# Mutating a nanobody against a SinR family protein

The target is a SinR family protein from the Rhizobium/Agrobacterium group.

Target sequence: MAVFLVMLECEKVESYNRARKRIQPLVNCKLSGTTWLVEFDGDASELQQHLQEIILQNDSLFIAALNHDWASINMHLARRWLTEKRPTGPV

Starting nanobody, numbered sequentially like the target: QVQLQESGGGLVQAGGSLRLSCAASGNVSLIFQIGWYRQAPGKEREFVAGIIGERIDYADSVKGRFTISRDNAKNTVYLQMNSLKPEDTAVYYCAALTEYSTDFYWGQGTQVTVSS

A model of the two together, with the target as the first chain:
């Protein structure tokens, strides 16, 4: 299991809705309407494949694995999620 | 948390117009997406129009006839519905997502009935 930062930019409102529904079953922490932390059993390319089925050709998706070297300001839910046992369900 | 209240529904003849309003209250500064969905009898709720930031999007079935707009000073979203057809008959729901919510906040709905 690795943790990934997932960023999405879509032209259509419904593409955001499909992506949100695709991410919901994964262990995740929503950072914004367009950005999640996602726990996934695979690499970034495998997570991309999991998500790209709902992405239209003009949408953008960026995925990066997190290692131990991260920092934050005023992101208390994300910090808790990254440093503690992960809670189930929506944040 | 966000509360949404729709108004402006009613009965109108085909070819007519209506303007729906959705007043938002609560944590409105956190709203990421706000828009309109509709549900006709016996059908699933479907997307009509929505706003994310400055992006506006419409369902194909209403494009060119409906216009969504937002008044940030009043925390209100509008749906101007022109050239109405009987197939536009539905309960119209205002819906919002915040930056942190995983599910929509929904209004109570407002009935729009278009007679032929």
């Amino acid at each position: 299991m690795a943790v990934f930062l997932v960023m999405l930019e879509c032209e259509k409102v419904e593409s955001y809705n499909r992506a949100r529904k695709r991410i919901q079953p994964l262990v995740n922490c929503k950072l914004s309407g367009t950005t999640w932390l996602v726990e996934f059993d695979g690499d970034a390319s495998e997570l991309q494949q999991h998500l790209q089925e709902i992405i239209l050709q003009n949408d953008s998706l960026f995925i990066a694995a997190l290692n131990h070297d991260w920092a934050s300001i005023n992101m208390h839910l994300a910090r808790r999620w990254l440093t503690e046992k992960r809670p189930t369900g929506p944040v | 948390q966000v509360q949404l209240q729709e108004s402006g529904g009613g009965l109108v003849q085909a070819g007519g117009s209506l303007r729906l309003s959705c007043a938002a209250s609560g944590n409105v500064s956190l709203i990421f997406q706000i828009g309109w969905y509709r549900q006709a009898p016996g059908k699933e709720r479907e997307f009509v129009a929505g706003i994310i930031g400055e992006r506006i999007d419409y369902a194909d079935s209403v494009k060119g006839r409906f216009t969504i707009s937002r008044d940030n000073a009043k925390n209100t979203v509008y749906l101007q519905m022109n050239s109405l057809k009987p197939e536009d008959t539905a309960v119209y729901y205002c819906a919002a997502l915040t930056e942190y919510s995983t599910d929509f906040y929904w209004g109570q709905g407002t009935q729009v009935t278009v007679s032929s």

All structures and binding outcomes here are predictions, and none has been measured.

## F32Y and G50L

The binder's Phe32, in CDR1, rests against target Tyr16, Gly33 and Thr34, while Gly50, in CDR2, grazes target Val13. The variant is predicted to bind far more weakly than the baseline, which is the starting design until a variant improves on it. No reliable complex emerges. Both mutations add bulk, so crowding is plausible.

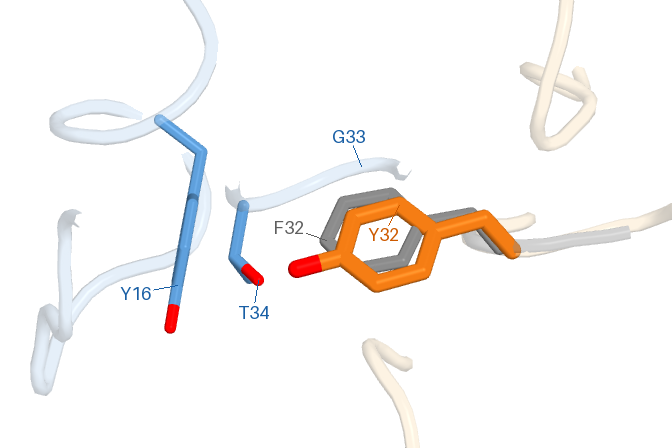
F32Y overlaid on the baseline pose beside target Tyr16, Gly33 and Thr34, with the old side chain gray, the new one orange and target residues blue. The close-ups each come from a single predicted structure, whose polar contacts are dashed; a bond that most other predictions lack is treated as absent in the text.

## Y100K and T102Q

In CDR3, Tyr100 brushes target Lys30 and Leu31, and the Thr102 backbone hydrogen-bonds to target Arg20 and Gln24. Computed binding goes up, and both mutations enter the baseline. Lys100 remains peripheral, while Gln102 keeps the backbone bonds and adds a hydrogen bond to target Asn28, perhaps through its longer reach. New salt bridges, from binder Arg55 to target Glu11 and binder Asp103 to target Arg20, may also contribute.

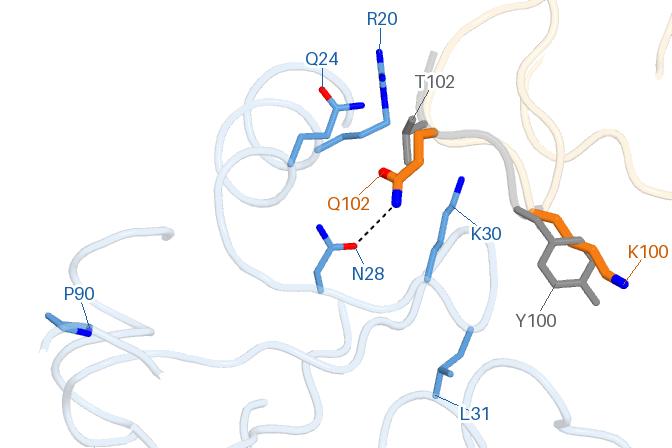
T102Q and Y100K with target Arg20, Gln24, Asn28, Lys30 and Leu31.

## F32Y and D103P

Phe32 lies against target Tyr16, Gly33 and Thr34, and Asp103, in CDR3, bonds to target Arg20 and Gln24. The modelled interaction gets much weaker, with no dependable placement. Proline removes a carboxylate and constrains the loop, but tyrosine's hydroxyl, common to both losing variants so far, is also suspect.

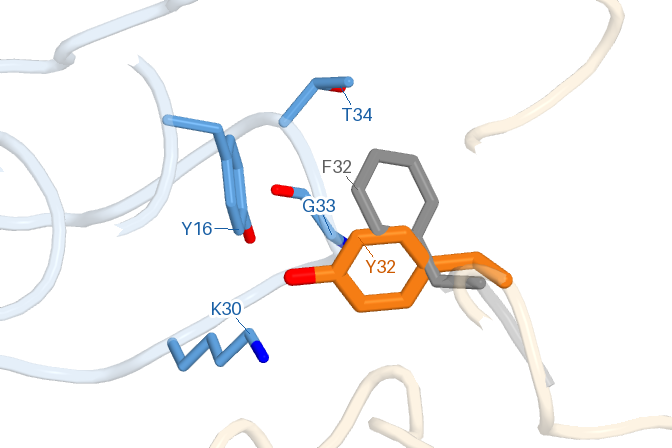
F32Y superimposed on the baseline pose near target Tyr16, Lys30, Gly33 and Thr34.

## I52H, R55H, D57W and F104N

In CDR2, Ile52 contacts target Val13 and Tyr16, Arg55 pairs with target Glu11, and Asp57 bonds to target Lys12 and the Val13 backbone. Phe104, in CDR3, touches target Asn17. This variant is far inferior by the score, and its position is uncertain. Placing bulky rings where charged and aliphatic groups fitted probably disrupts the CDR2 contacts.

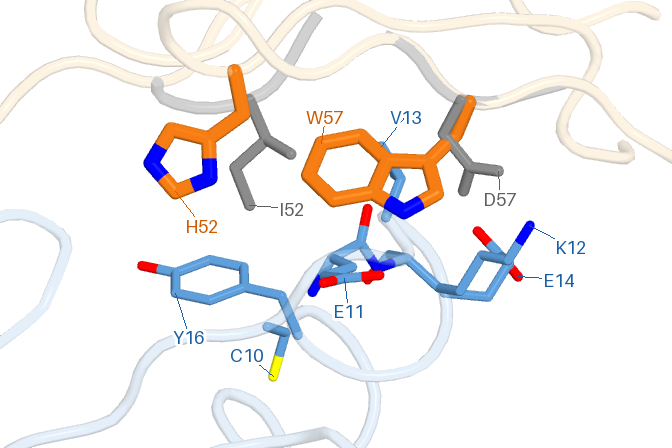
D57W and I52H overlaid on the baseline pose near target Glu11, Lys12, Val13 and Tyr16.

## G53R and S101D

Gly53, in CDR2, has no lasting contact, and the backbone of Ser101, in CDR3, hydrogen-bonds to target Lys30. The variant is predicted to bind more tightly and becomes the baseline. Arg53 skims target Thr34, and Asp101 keeps the backbone bond. Binder Phe104 now reaches target Arg20, while binder Arg55 trades its salt bridge for a bond to the target's Cys10 backbone. These small shifts do not clearly explain the gain.

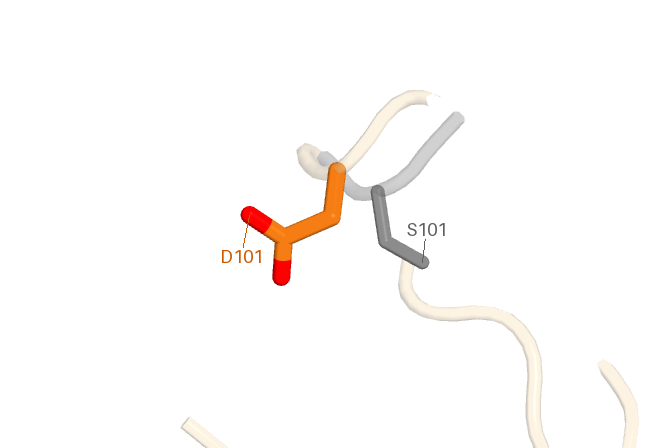
S101D, with no target residue near enough to be drawn.

## Q33W and Y58Q

Gln33, in CDR1, hydrogen-bonds to target Asn17, and Tyr58, in CDR2, grazes target Lys12. Computed binding goes down sharply. Trp33 settles against target Val13, and Gln58 stays marginal. The binder's framework Tyr37 switches from target Asn17 to Glu14, while binder Ile52 loses its contact and Asp57 its hydrogen bond with target Val13. In this setting, the indole may displace its neighbors.

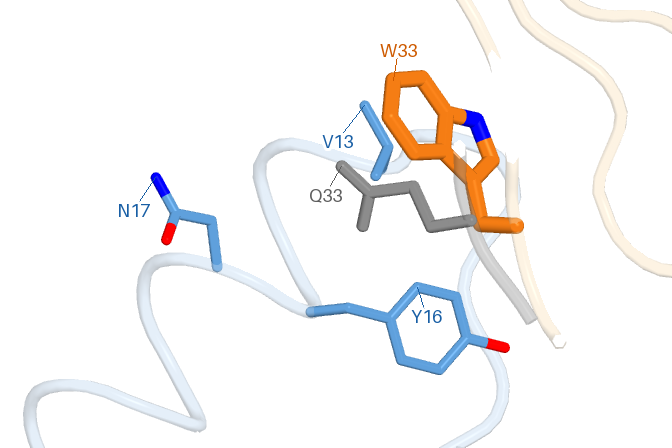
Q33W beside target Val13, Tyr16 and Asn17.

## S29R and Q33W

Ser29, in CDR1, makes no steady contact, whereas Gln33 bonds to target Asn17. Predicted binding is much weaker. Arg29 finds no partner, Trp33 meets target Val13, and binder Tyr37, Ile52 and Asp57 suffer the same losses as before. The repetition suggests that tryptophan drives the rearrangement.

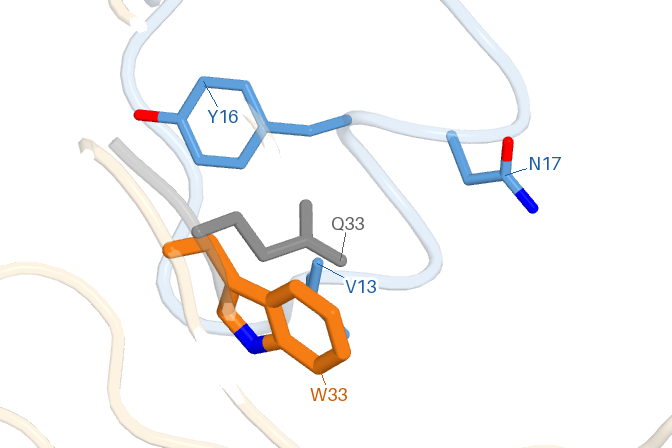
Q33W with target Val13, Tyr16 and Asn17.

## V28T, Q33W, Y58Q and F104D

Val28, in CDR1, has no persistent contact. Gln33 bonds to target Asn17, Tyr58 brushes target Lys12, and Phe104 lies against target Asn17 and Arg20. The modelled interaction gets stronger, and all four mutations are carried forward.

Trp33 again meets target Val13, but now binder Tyr37 bonds to both target Glu14 and Asn17, and binder Asp57 retains its hydrogen bond. Asp104 forms a salt bridge with target Arg20. Because Q33W with Y58Q fared badly, the rescue lies with V28T, F104D or both. The new charge pair is the likelier cause, since Thr28 makes no steady contact.

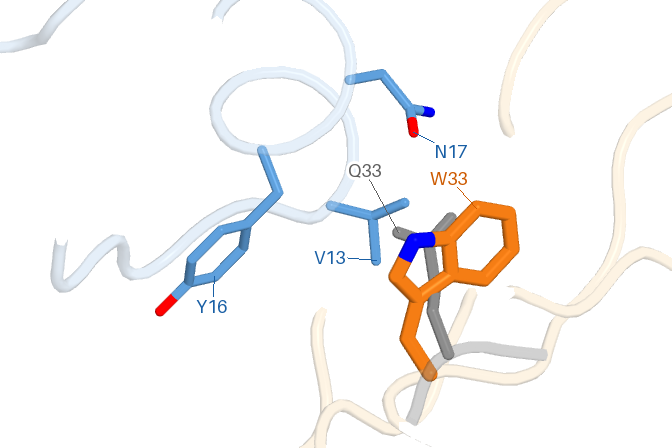
Q33W near target Val13, Tyr16 and Asn17.

## W33Q, I56T, K100F and Q102N

Trp33 contacts target Val13, Ile56 in CDR2 has no regular partner, Lys100 skims target Lys30 and Leu31, and Gln102 bonds to target Arg20, Gln24 and Asn28. By the score, the variant is far inferior. Gln33 regains target Asn17, Phe100 meets target Leu31 and Ser32, and Asn102 preserves the hydrogen bonds. However, binder Tyr37 loses target Glu14 and binder Ile52 loses target Lys12, contacts that tryptophan may have supported.

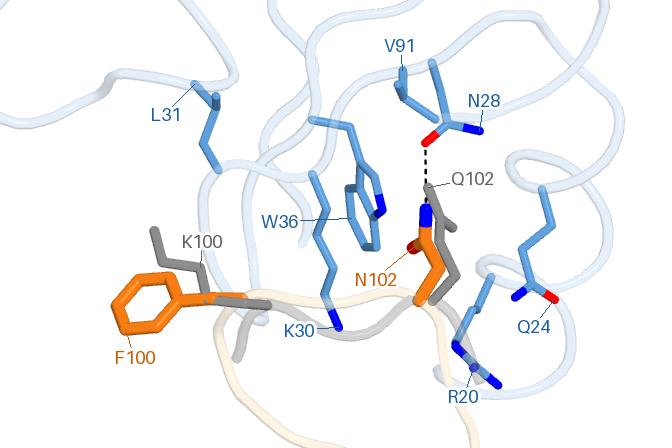
Q102N and K100F with target Arg20, Gln24, Asn28, Lys30 and Leu31.

## F32I, I52A, T98S and E99D

Phe32 and Ile52 both touch target Tyr16. In CDR3, the Thr98 backbone bonds to target Lys30, and Glu99 to the target's Gly33 backbone. Computed binding goes down steeply, leaving no trustworthy arrangement. Every replacement is smaller, so lost packing and reach are likely causes.

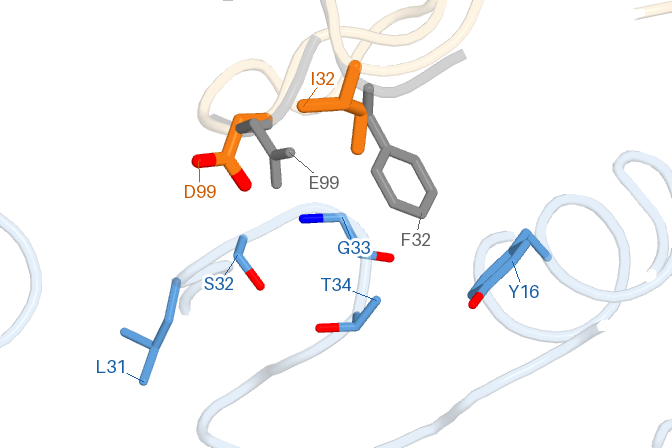
E99D and F32I overlaid on the baseline pose near target Tyr16, Ser32, Gly33 and Thr34.

## D57E and L97I

Asp57 bonds to target Lys12 and the Val13 backbone, while Leu97, in CDR3, leans on target Arg20. The variant is predicted to bind far more weakly and cannot be placed reliably. Charge and hydrophobicity are conserved, suggesting that length or branching matters at one or both sites.

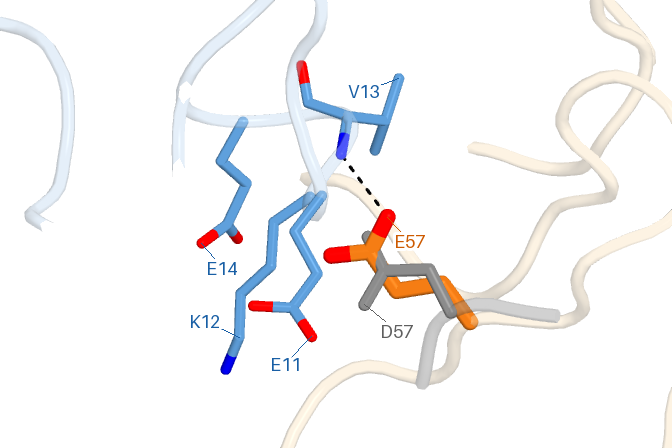
D57E beside target Glu11, Lys12, Val13 and Glu14.

## R53T and D57S

Arg53 lightly touches target Ser32 and Thr34, and Asp57 pairs with target Lys12. The modelled interaction gets much weaker. The nanobody moves, leaving Ser57 grazing target Glu11 and pulling framework Phe47 off target Val13 and Glu14. Serine cannot form the salt bridge, which may help hold the binder in register.

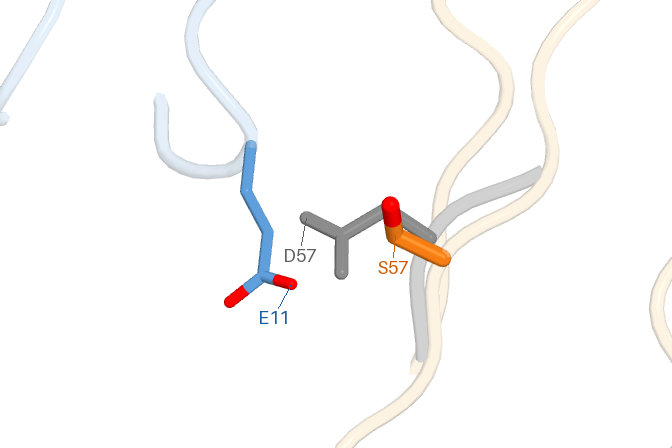
D57S near target Glu11, with the baseline binder overlaid on the new pose.

## D57I and T98Q

Asp57 engages target Lys12 and Val13, and the Thr98 backbone bonds to target Lys30. Computed binding falls far below the baseline. Ile57 lies against target Glu11, Gln98 has no steady partner, and the binder slips much as it did with Ser57. The shared loss of aspartate is the probable cause.

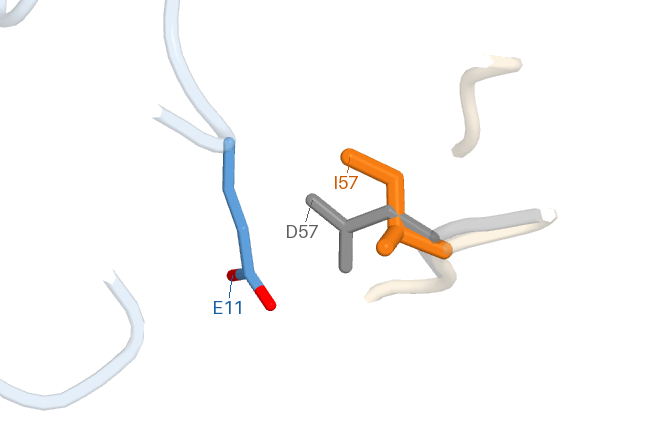
D57I near target Glu11, with the baseline binder superimposed on the new pose.

## I52M and D57N

Ile52 nestles against target Lys12, Val13 and Tyr16, near the salt bridge between binder Asp57 and target Lys12. The variant is markedly inferior by the score, with no credible complex. Asparagine keeps aspartate's size without its charge, consistent with a need for the carboxylate, although methionine may also fit poorly.

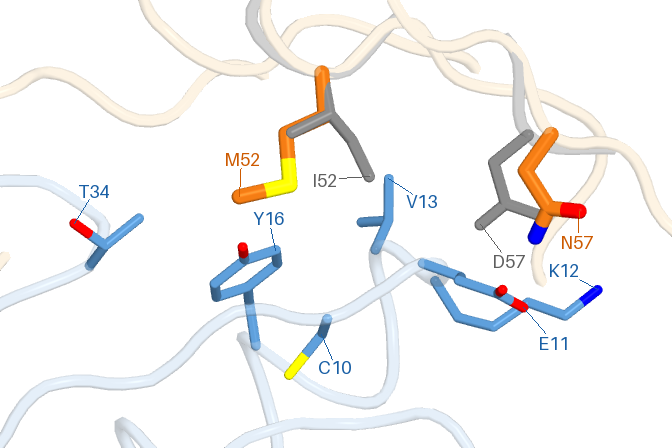
I52M and D57N overlaid on the baseline pose near target Lys12, Val13 and Tyr16.

## W33Q and Q102T

Trp33 touches target Val13, and Gln102 bonds to target Arg20, Gln24 and Asn28. Predicted binding is far weaker. Gln33 still touches target Val13, but Thr102 keeps only the bond to Arg20. Binder Tyr37 and Ile52 again lose target Glu14 and Lys12, so both reversions may contribute.

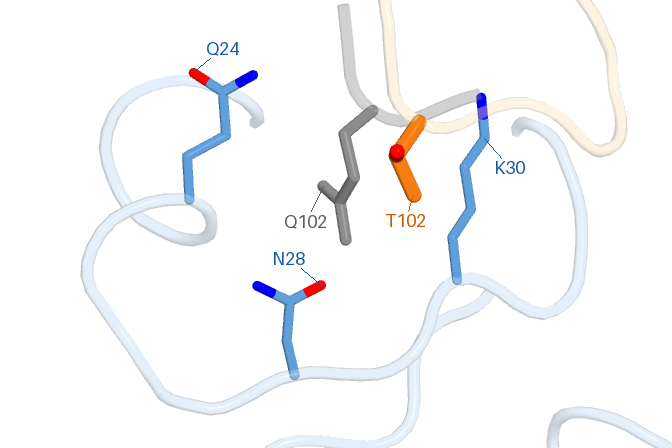
Q102T with target Gln24, Asn28 and Lys30.

## W33Q, K100Y, D101S and Q102T

Trp33 contacts target Val13, Lys100 brushes target Lys30 and Leu31, the Asp101 backbone bonds to target Lys30, and Gln102 to target Arg20, Gln24 and Asn28. The modelled interaction gets substantially weaker. Tyr100 meets target Leu31 and Ser32, and Ser101 keeps the backbone bond, but Thr102 merely rests against target Lys30. The added packing apparently cannot offset the lost hydrogen bonds and the contacts that again vanish with Trp33.

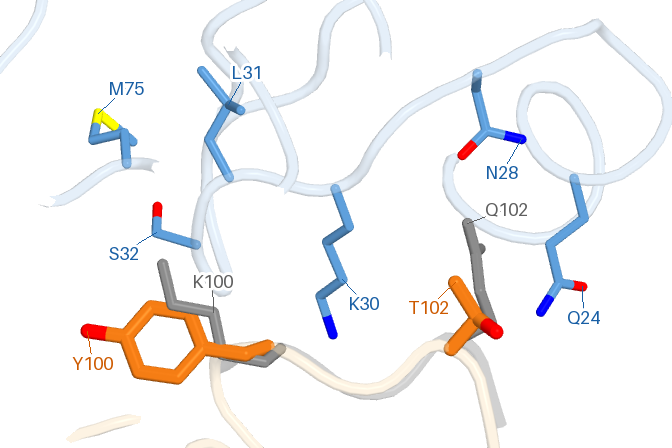
Q102T and K100Y with target Gln24, Asn28, Lys30, Leu31 and Ser32.

## What the target wants from a binder

The best design carries V28T, Q33W, G53R, Y58Q, Y100K, S101D, T102Q and F104D. It is predicted to bind far more tightly than the starting nanobody, through a confidently modelled interface.

Final sequence: QVQLQESGGGLVQAGGSLRLSCAASGNTSLIFWIGWYRQAPGKEREFVAGIIRERIDQADSVKGRFTISRDNAKNTVYLQMNSLKPEDTAVYYCAALTEKDQDDYWGQGTQVTVSS

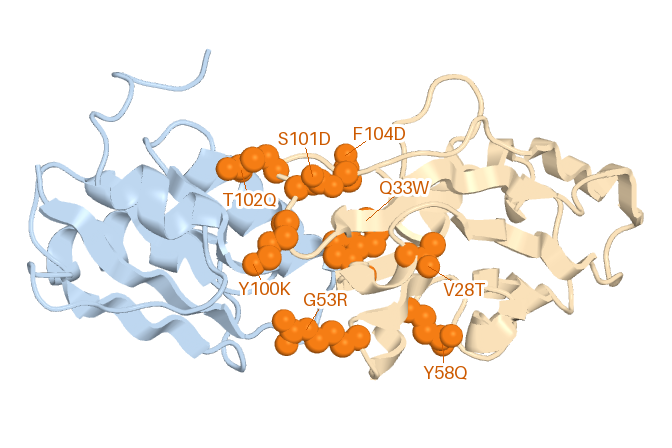
The final complex, with the target pale blue, the binder pale orange and the mutated side chains as orange spheres.

The predictions favor hydrophobic cover for the target helix bearing Val13 and Tyr16, supplied by binder Phe32, Trp33, Phe47 and Ile52, with Tyr37 bonding to target Glu14 and Asn17. Tryptophan at 33 is favored only alongside Thr28 and Asp104.

They also favor short acidic side chains facing the target's basic residues: binder Asp57 for Lys12 and Asp104 for Arg20. In CDR3, Leu97 rests on target Arg20, the backbone at 98, 99 and 101 bonds to target Lys30 and Gly33, and Asp103 bonds to target Gln24. An amide at 102 reaches target Asn28.

The changes to avoid are replacing binder Asp57, even with glutamate or asparagine, reshaping Phe32 or Ile52, and returning Trp33 to glutamine in the final design. Each is always accompanied by other mutations, so these cautions rest on recurring patterns rather than isolated effects.